# A minibinder against an activator of Hsp90 ATPase

The target was an Activator of Hsp90 ATPase 1 family protein.

Target sequence: MEYGRIERTLYVEATPEVVYEVISSPEHLREWWPDEASLDPVPGAVGELVWGDRNDSDASVALLTVVDALPPKLFSFRWGHPADEAADAGNSLFVTFELSPSGTGTTVQMTEIGFRERGWEIAVLEREYNSHIEGWELFLPRLVAYAGKVGAGR

Starting binder: EIERLPPEDLLRAIARARRVIRRDYRRSYFAGYFLQFLKRLEAAVRAGRASEEARREAERIYRRFVLQ

Computed backbone of the complex, before any changes:
């Protein structure tokens, strides 16, 4: 099945505890992924991510709902759902970060699923999937670099 | 290299990059990040305050989205 799953494996020169903070704390998220972030990293909490200036029509805003928050091993969330709806398979995508100690650092396994469950027509599904592939390719290297810097400072 | 362009040529390059990003990446969640950067750089160039670092980043954006 095409366009249903994105998987990326990364190696970070930082402990799982540091990496967990970098992926779940809004102050760290702002260093590698969105320009603005608000988030309590506890299951059920609803947060917000902004790329660009929220007051500008060019900005992108996404809501997320935390699903798993098991430091330092697992952080997951659904995102892209409307503000007036609870996140579910029909209105959001599901992202998982699994962290494993590896040498002196951490292996990060990231997945994003749920594209087909959104019920999009094939042209929209293809466009959304490819857009998210490109987004992860743009930002995951920043996660690796930034988390490594945080780790080196500890 | 667009990072070394005179101000008027750099402004034209910025405008082209913004048009391409809006045209081809409008629905991509990351587009707002790059459009905001380019808007700020445009203002900085017009004010004579564009840093070398900002110019290098603009070169990376141009290569990624315009030149591919």
């Amino acid at each position: 099945m095409e366009y249903g799953r994105i998987e990326r494996t990364l190696y970070v020169e930082a402990t799982p505890e540091v990496v967990y903070e970098v992926i779940s704390s809004p102050e760290h998220l702002r260093e590698w992924w969105p320009d603005e972030a608000s988030l309590d990293p506890v299951p059920g909490a609803v947060g917000e991510l902004v790329w660009g200036d929220r007051n500008d029509s060019d900005a992108s805003v996404a809501l997320l709902t935390v699903v798993d928050a098991l430091p330092p091993k697992l952080f997951s969330f659904r995102w892209g759902h409307p503000a007036d709806e609870a996140a579910d398979a029909g209105n959001s995508l599901f992202v998982t970060f699994e962290l494993s100690p590896s040498g002196t650092g951490t292996t990060v396994q990231m997945t994003e699923i749920g594209f087909r469950e959104r019920g999009w027509e094939i042209a929209v599904l293809e466009r959304e999937y490819n857009s998210h592939i490109e987004g992860w390719e743009l930002f995951l290297p920043r996660l690796v670099a930034y988390a490594g810097k945080v780790g080196a400072g500890r | 290299e667009i990072e070394r362009l005179p101000p008027e040529d750099l402004l034209r390059a910025i405008a082209r990059a913004r048009r391409v990003i809006r045209r081809d990446y409008r629905r991509s969640y990351f587009a707002g990040y790059f459009l905001q950067f380019l808007k700020r750089l445009e203002a900085a160039v017009r004010a004579g305050r564009a840093s070398e670092e900002a110019r290098r980043e603009a070169e990376r954006i141009y290569r990624r989205f315009v030149l591919q």

All structures and changes in binding described here came from computation, not experiment.

## The loop and its neighbouring helices

The first candidate, binder swap Leu35→Pro, was predicted to bind far more loosely than the starting design, our initial reference. Leu35, in helix 2, had rested against target Asp58; with proline, no reliable pose emerged. Proline lacks a backbone NH and probably disrupted the helix.

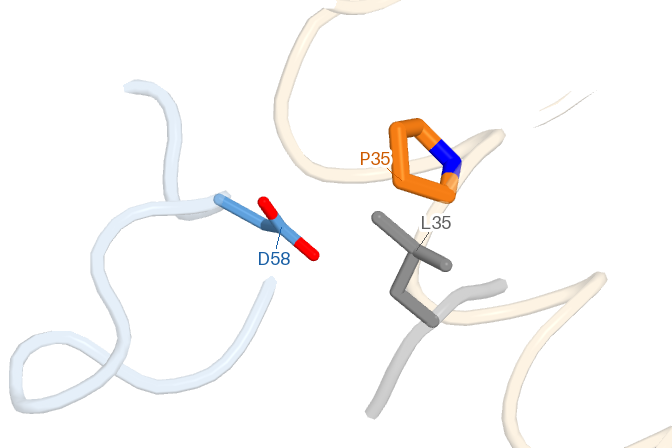
Leu35→Pro near target Asp58, with the old side chain gray, the new one orange and target residues blue. These views use one predicted model apiece and draw its polar contacts as dashes; the text follows the consensus of the predictions, so the two can differ.

Applied to the reference, Arg27→Pro disfavored predicted binding. This loop swap removed a positive charge beside target Arg127, but proline made little contact, and binder Tyr29 lost its hydrogen bond to target Trp33. Reshaping the loop apparently cost more than charge relief and new hydrogen bonds nearby repaid.

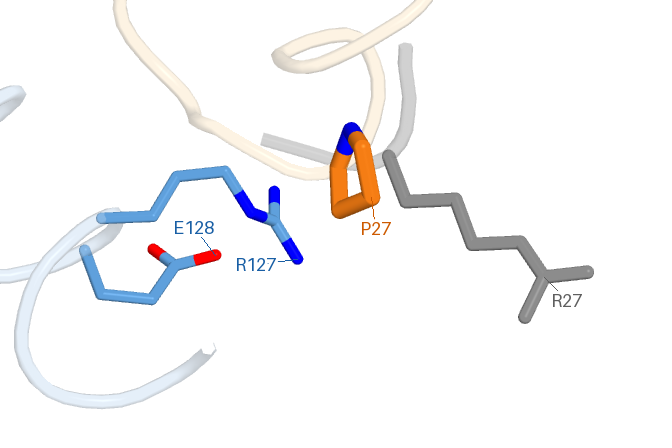
Arg27→Pro near target Arg127 and Glu128, with the old binder laid onto the new pose.

As a result of Arg64→Tyr in helix 3, computed affinity decreased. Arginine had touched target Leu138; tyrosine instead met Asn130, Ser131 and Glu134, hydrogen-bonding to the backbone of the first two. Binder Tyr29 lost its hold on target Trp33, which may have outweighed those gains.

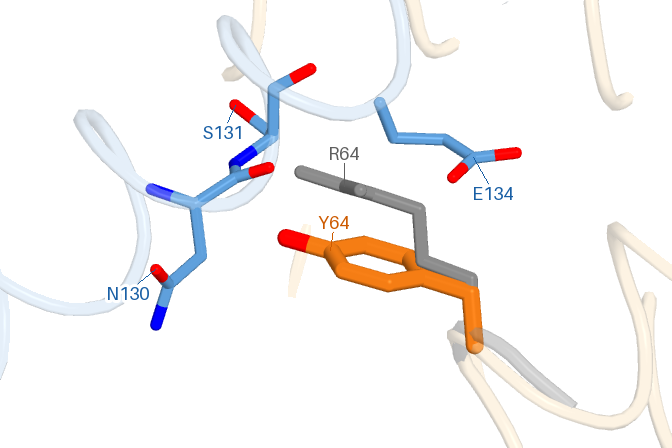
Arg64→Tyr with target Asn130, Ser131 and Glu134.

For the Tyr29→Pro candidate, modelled binding strength grew, and it became the reference. Tyrosine had contacted target Trp33, Trp51, Trp79, Gly135 and Phe139. Proline sat against target Trp51, Trp79 and His132 and kept the backbone hydrogen bond to target Ser60. The pose shifted, bringing binder Asp24 and Tyr25 against target Arg127. Proline stacks well on aromatic rings, and here it may also have steadied the entrance to helix 2.

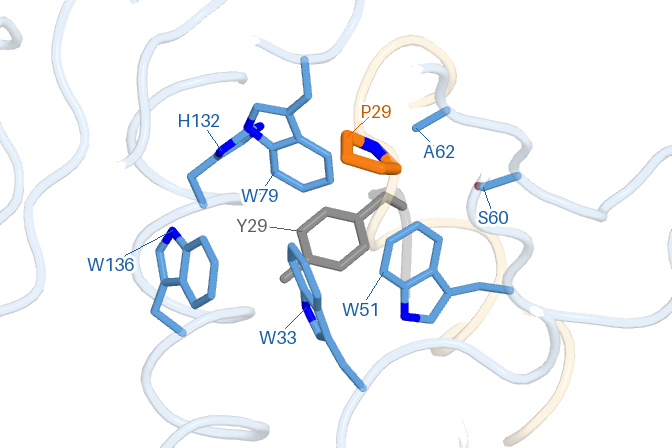
Tyr29→Pro among target Trp33, Trp51, Ser60, Trp79 and His132.

The predicted effect of Phe30→Gln was strongly unfavorable. At the start of helix 2, phenylalanine had nestled among target Trp79, His132, Gly135, Trp136 and Phe139. Glutamine kept only Gly135 and Phe139, suggesting that in this candidate it filled the aromatic pocket poorly.

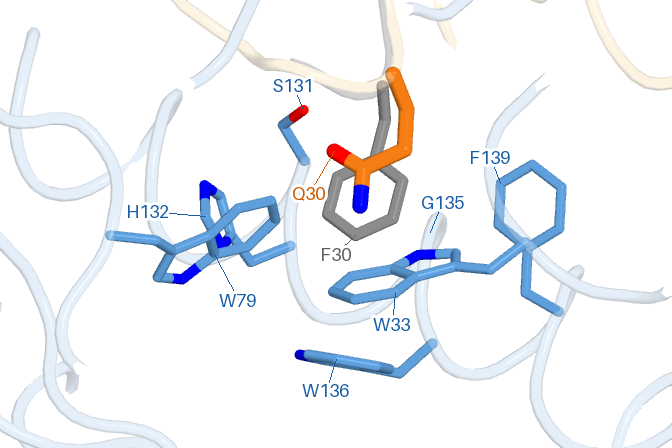
Phe30→Gln among target Trp79, His132, Gly135, Trp136 and Phe139.

Ser28→Glu was expected to bind much more loosely than the reference. The loop serine had hydrogen-bonded to target Ser131 and made a backbone hydrogen bond with target Ser60. The glutamate candidate could not be placed with confidence, perhaps because a longer, acidic side chain fitted badly near target Glu128.

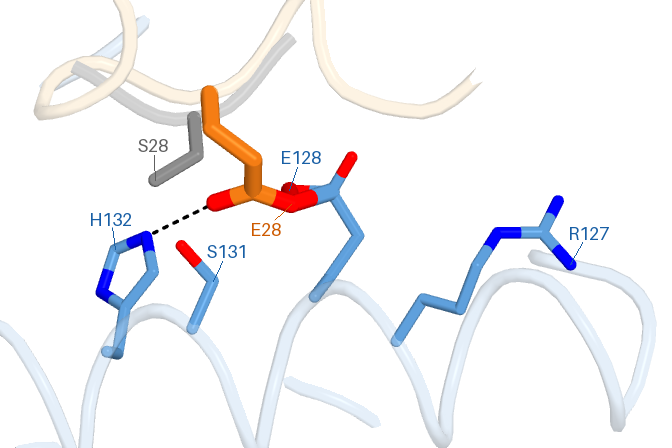
Ser28→Glu with target Arg127, Glu128, Ser131 and His132.

Applied together, Phe30→Gln + Phe65→Leu favored predicted binding, and both were carried forward. Gln30 gave up phenylalanine's contacts with target His132 and Trp136, but now hydrogen-bonded to Trp33 and touched Trp51, Trp79, Gly135 and Phe139. In helix 3, Leu65 met target Asn130 and Ser131, where phenylalanine had met Ser131 and Glu134. Since Gln30 alone had fared badly, Leu65 made the difference in that setting, possibly by letting glutamine seat differently. Leu65 was never tried alone, so whether glutamine itself helped remained open.

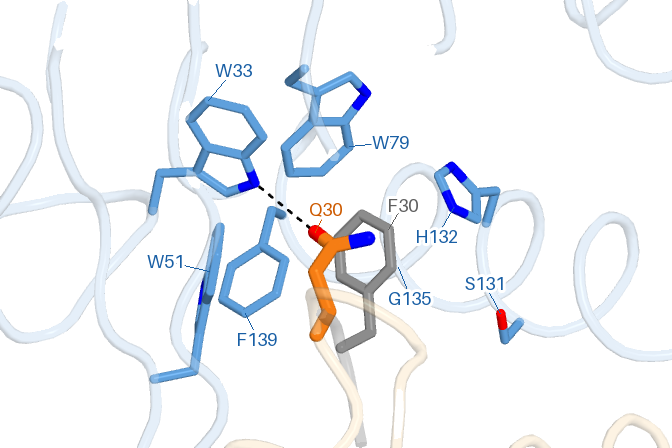
The Phe30→Gln half of the pair among target Trp33, Trp51, Trp79, Gly135 and Phe139.

## Along the target helix

With Glu57→Tyr in helix 3, predicted affinity fell. Both side chains lay against target Leu138, and the only contact lost was the distant hydrogen bond from binder Ser28 to target Ser131. Removing an acid near target Arg142 may have mattered, but the local contacts did not explain the result.

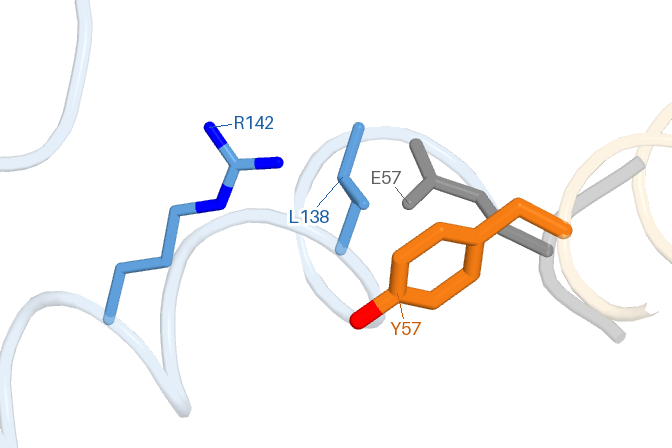
Glu57→Tyr beside target Leu138 and Arg142.

For the Arg60→Ser candidate, computed binding strengthened, and the swap was kept. This helix 3 position exchanged a salt bridge with target Glu137 for a hydrogen bond to Glu134. Binder Ile61 gained a backbone hydrogen bond to that same Glu134, and binder Phe34 reached target Leu138. The short side chain plausibly let the helices settle closer.

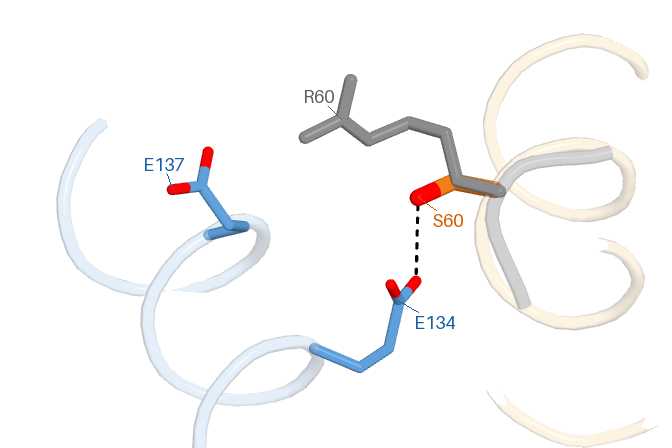
Arg60→Ser beside target Glu134 and Glu137.

The modelled effect of Tyr33→Gly was favorable, and it joined the reference. In helix 2, tyrosine had contacted target Trp51, Phe139 and Arg142, hydrogen-bonding to the last; glycine scarcely reached the surface. However, binder Phe34 gained contact with target Ser131, binder Phe37 met target Leu138, and binder Arg40 formed a salt bridge with target Asp35. The bulky ring may have been holding its neighbours away.

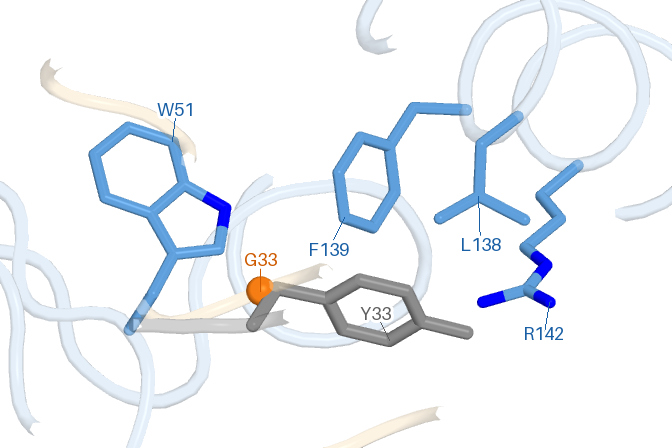
Tyr33→Gly with target Trp51, Leu138, Phe139 and Arg142.

Arg64→Met came out looser than the reference in the prediction. Methionine preserved the packing against target Asn130, Ile133 and Glu134 but could not replace arginine's salt bridge to Glu134, and binder Phe37 slipped off target Leu138. As tyrosine had also lost ground here, a positive charge seemed to suit this acidic stretch.

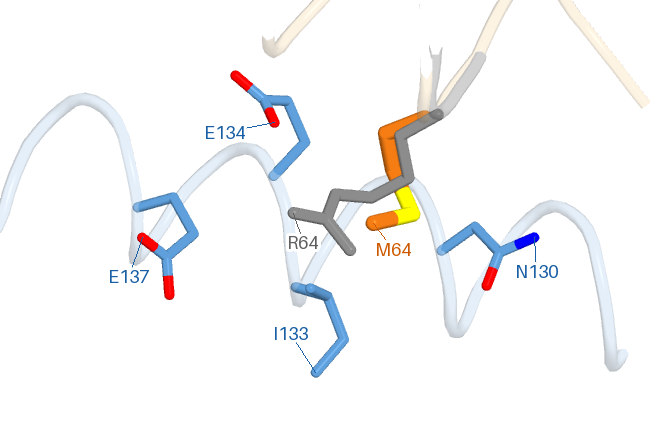
Arg64→Met with target Asn130, Ile133, Glu134 and Glu137.

Introduced into the reference, Leu65→Lys strongly disfavored predicted binding. Leucine had by now covered target Asn130, Ser131 and Glu134, whereas lysine yielded no dependable pose. Despite the nearby acid, the position apparently called for nonpolar packing, perhaps because a charged group would have to shed water there.

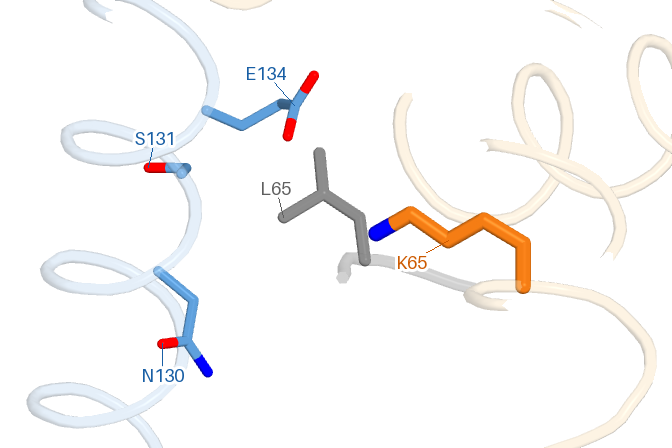
Leu65→Lys near target Asn130, Ser131 and Glu134, with the candidate laid onto the earlier design's pose.

## Around the rim and the target strands

After Asp24→Glu in helix 1, computed affinity held, and the reference stayed unchanged. Aspartate had only grazed target Arg127, while the longer glutamate formed a salt bridge with it. Such pairs often earn little when water competes for both partners, which may have been the case here.

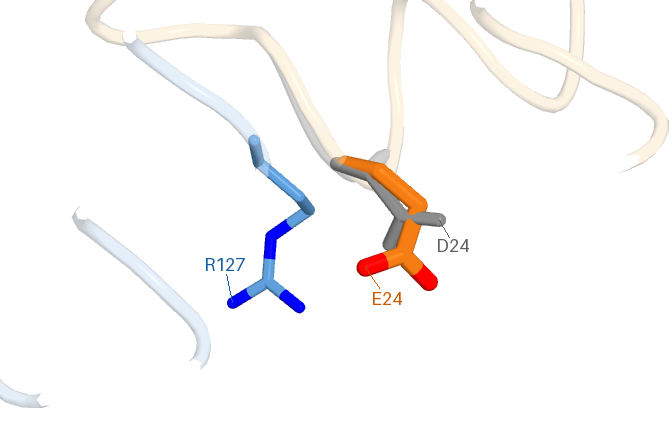
Asp24→Glu beside target Arg127.

For the Gly32→Glu + Ile61→Asn candidate, predicted binding strength shrank sharply, and no trustworthy pose remained. Gly32 in helix 2 had made a backbone hydrogen bond with target Ser60, while Ile61 in helix 3 had both packed against and hydrogen-bonded to target Glu134. Glutamate might have crowded a close approach, or asparagine weakened the packing; the two effects could not be separated.

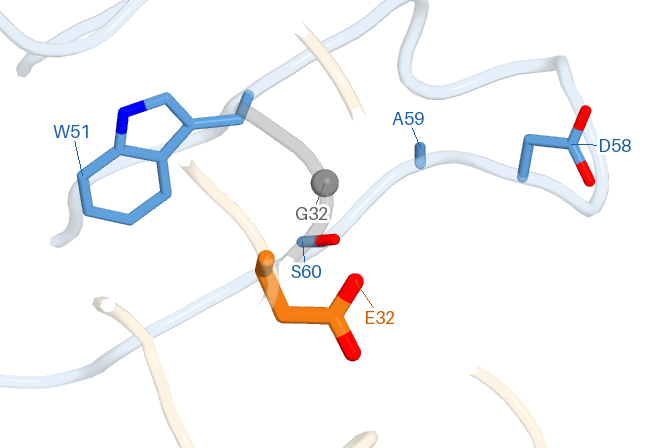
The Gly32→Glu half of the pair near target Trp51, Asp58, Ala59 and Ser60.

The expected effect of Gln36→Arg in helix 2 was neutral, and it was not kept. Arginine retained glutamine's contact with target Gly52 and added a salt bridge to target Asp35, but binder Arg40 lost its own bridge to that acid. One arginine seemed simply to replace the other.

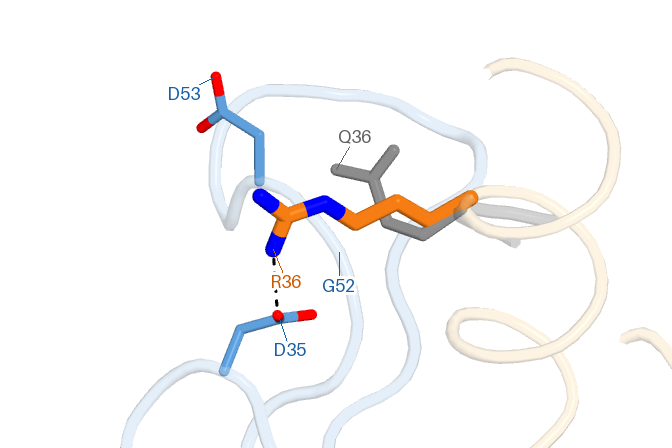
Gln36→Arg with target Asp35, Gly52 and Asp53.

Gly33→Ile + Gln36→Asn was modelled as binding far more loosely than the reference. Isoleucine pressed on target Trp51 and Phe139, which glycine had hardly reached, and asparagine kept the target Gly52 contact while hydrogen-bonding to the Asp58 backbone. Yet binder Ser28 lost its bond to target Ser131, and binder Pro29 left target Trp79 and His132. Renewed bulk at binder position 33 may have displaced the loop, though neither swap was tested alone.

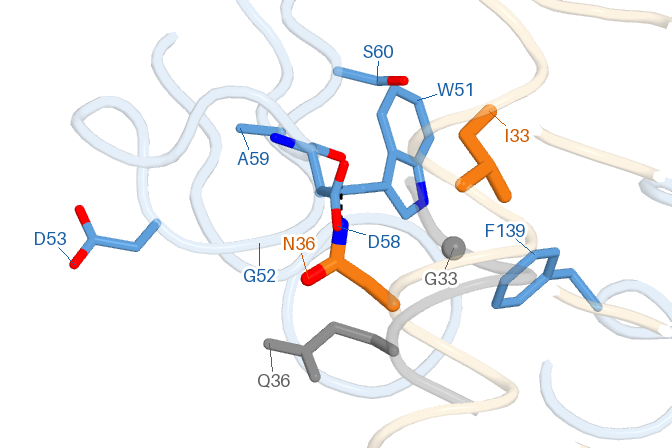
Gly33→Ile + Gln36→Asn with target Trp51, Gly52, Asp58, Ser60 and Phe139.

Applied to the reference, Leu65→Ser heavily disfavored computed binding. Without leucine against target Asn130, Ser131 and Glu134, the binder found no convincing placement. Small, neutral serine thus fared like long, charged lysine, supporting a need for nonpolar bulk near the end of helix 3.

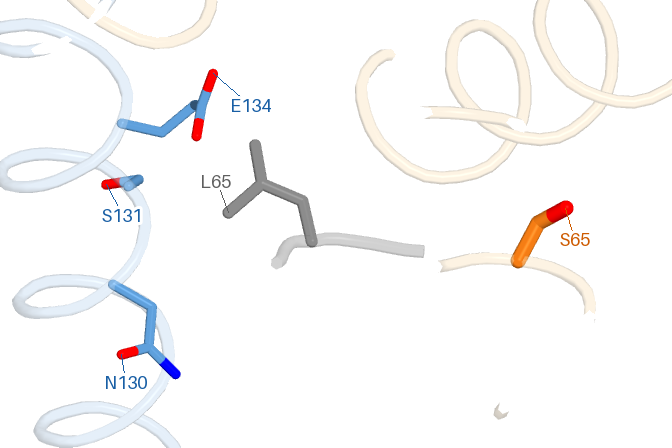
Leu65→Ser near target Asn130, Ser131 and Glu134, with the candidate laid onto the earlier design's pose.

## The whole interface

The best design carried Tyr29→Pro + Phe30→Gln + Tyr33→Gly + Arg60→Ser + Phe65→Leu. It was predicted to bind far better than the start, with a confidently modelled interface.

Final binder: EIERLPPEDLLRAIARARRVIRRDYRRSPQAGGFLQFLKRLEAAVRAGRASEEARREAESIYRRLVLQ

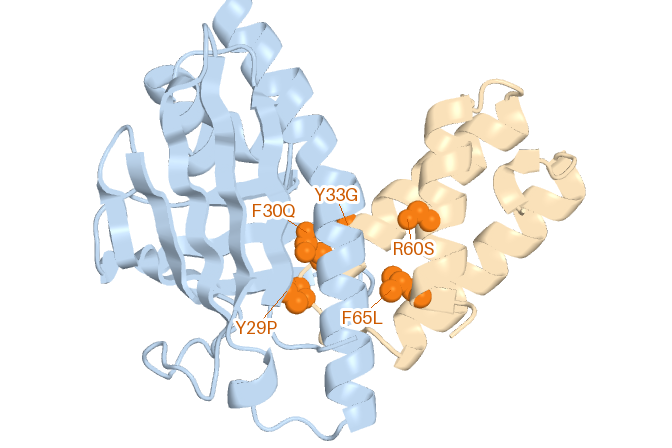
The final complex, with the target pale blue, the binder pale orange and side chains that differ from the start as orange spheres.

At the target's tryptophan-rich pocket, the predictions favored a compact binder loop, with a small hydrogen-bonding Ser28 and a rigid Pro29. Gln30 suited that pocket only in company with Leu65. Along helix 2, they favored glycine at position 33, beside Gly32, apparently leaving room for binder Phe34 and Phe37 to cover target Leu138 and for binder Arg40 to reach target Asp35. Against the target helix, they favored a binder face of acidic Glu57, small polar Ser60, positive Arg64 and nonpolar Leu65, with the last three and Ile61 gathered around target Glu134.

The predictions argued against proline at binder positions 27 and 35, glutamate at 28, polar side chains at 65 and, less certainly, bulk at 32 and 33. New salt bridges from positions 24 and 36 brought no clear gain. Overall, they favored side chains that let the loop and both helices seat together, even when the swapped residue itself touched less of the target.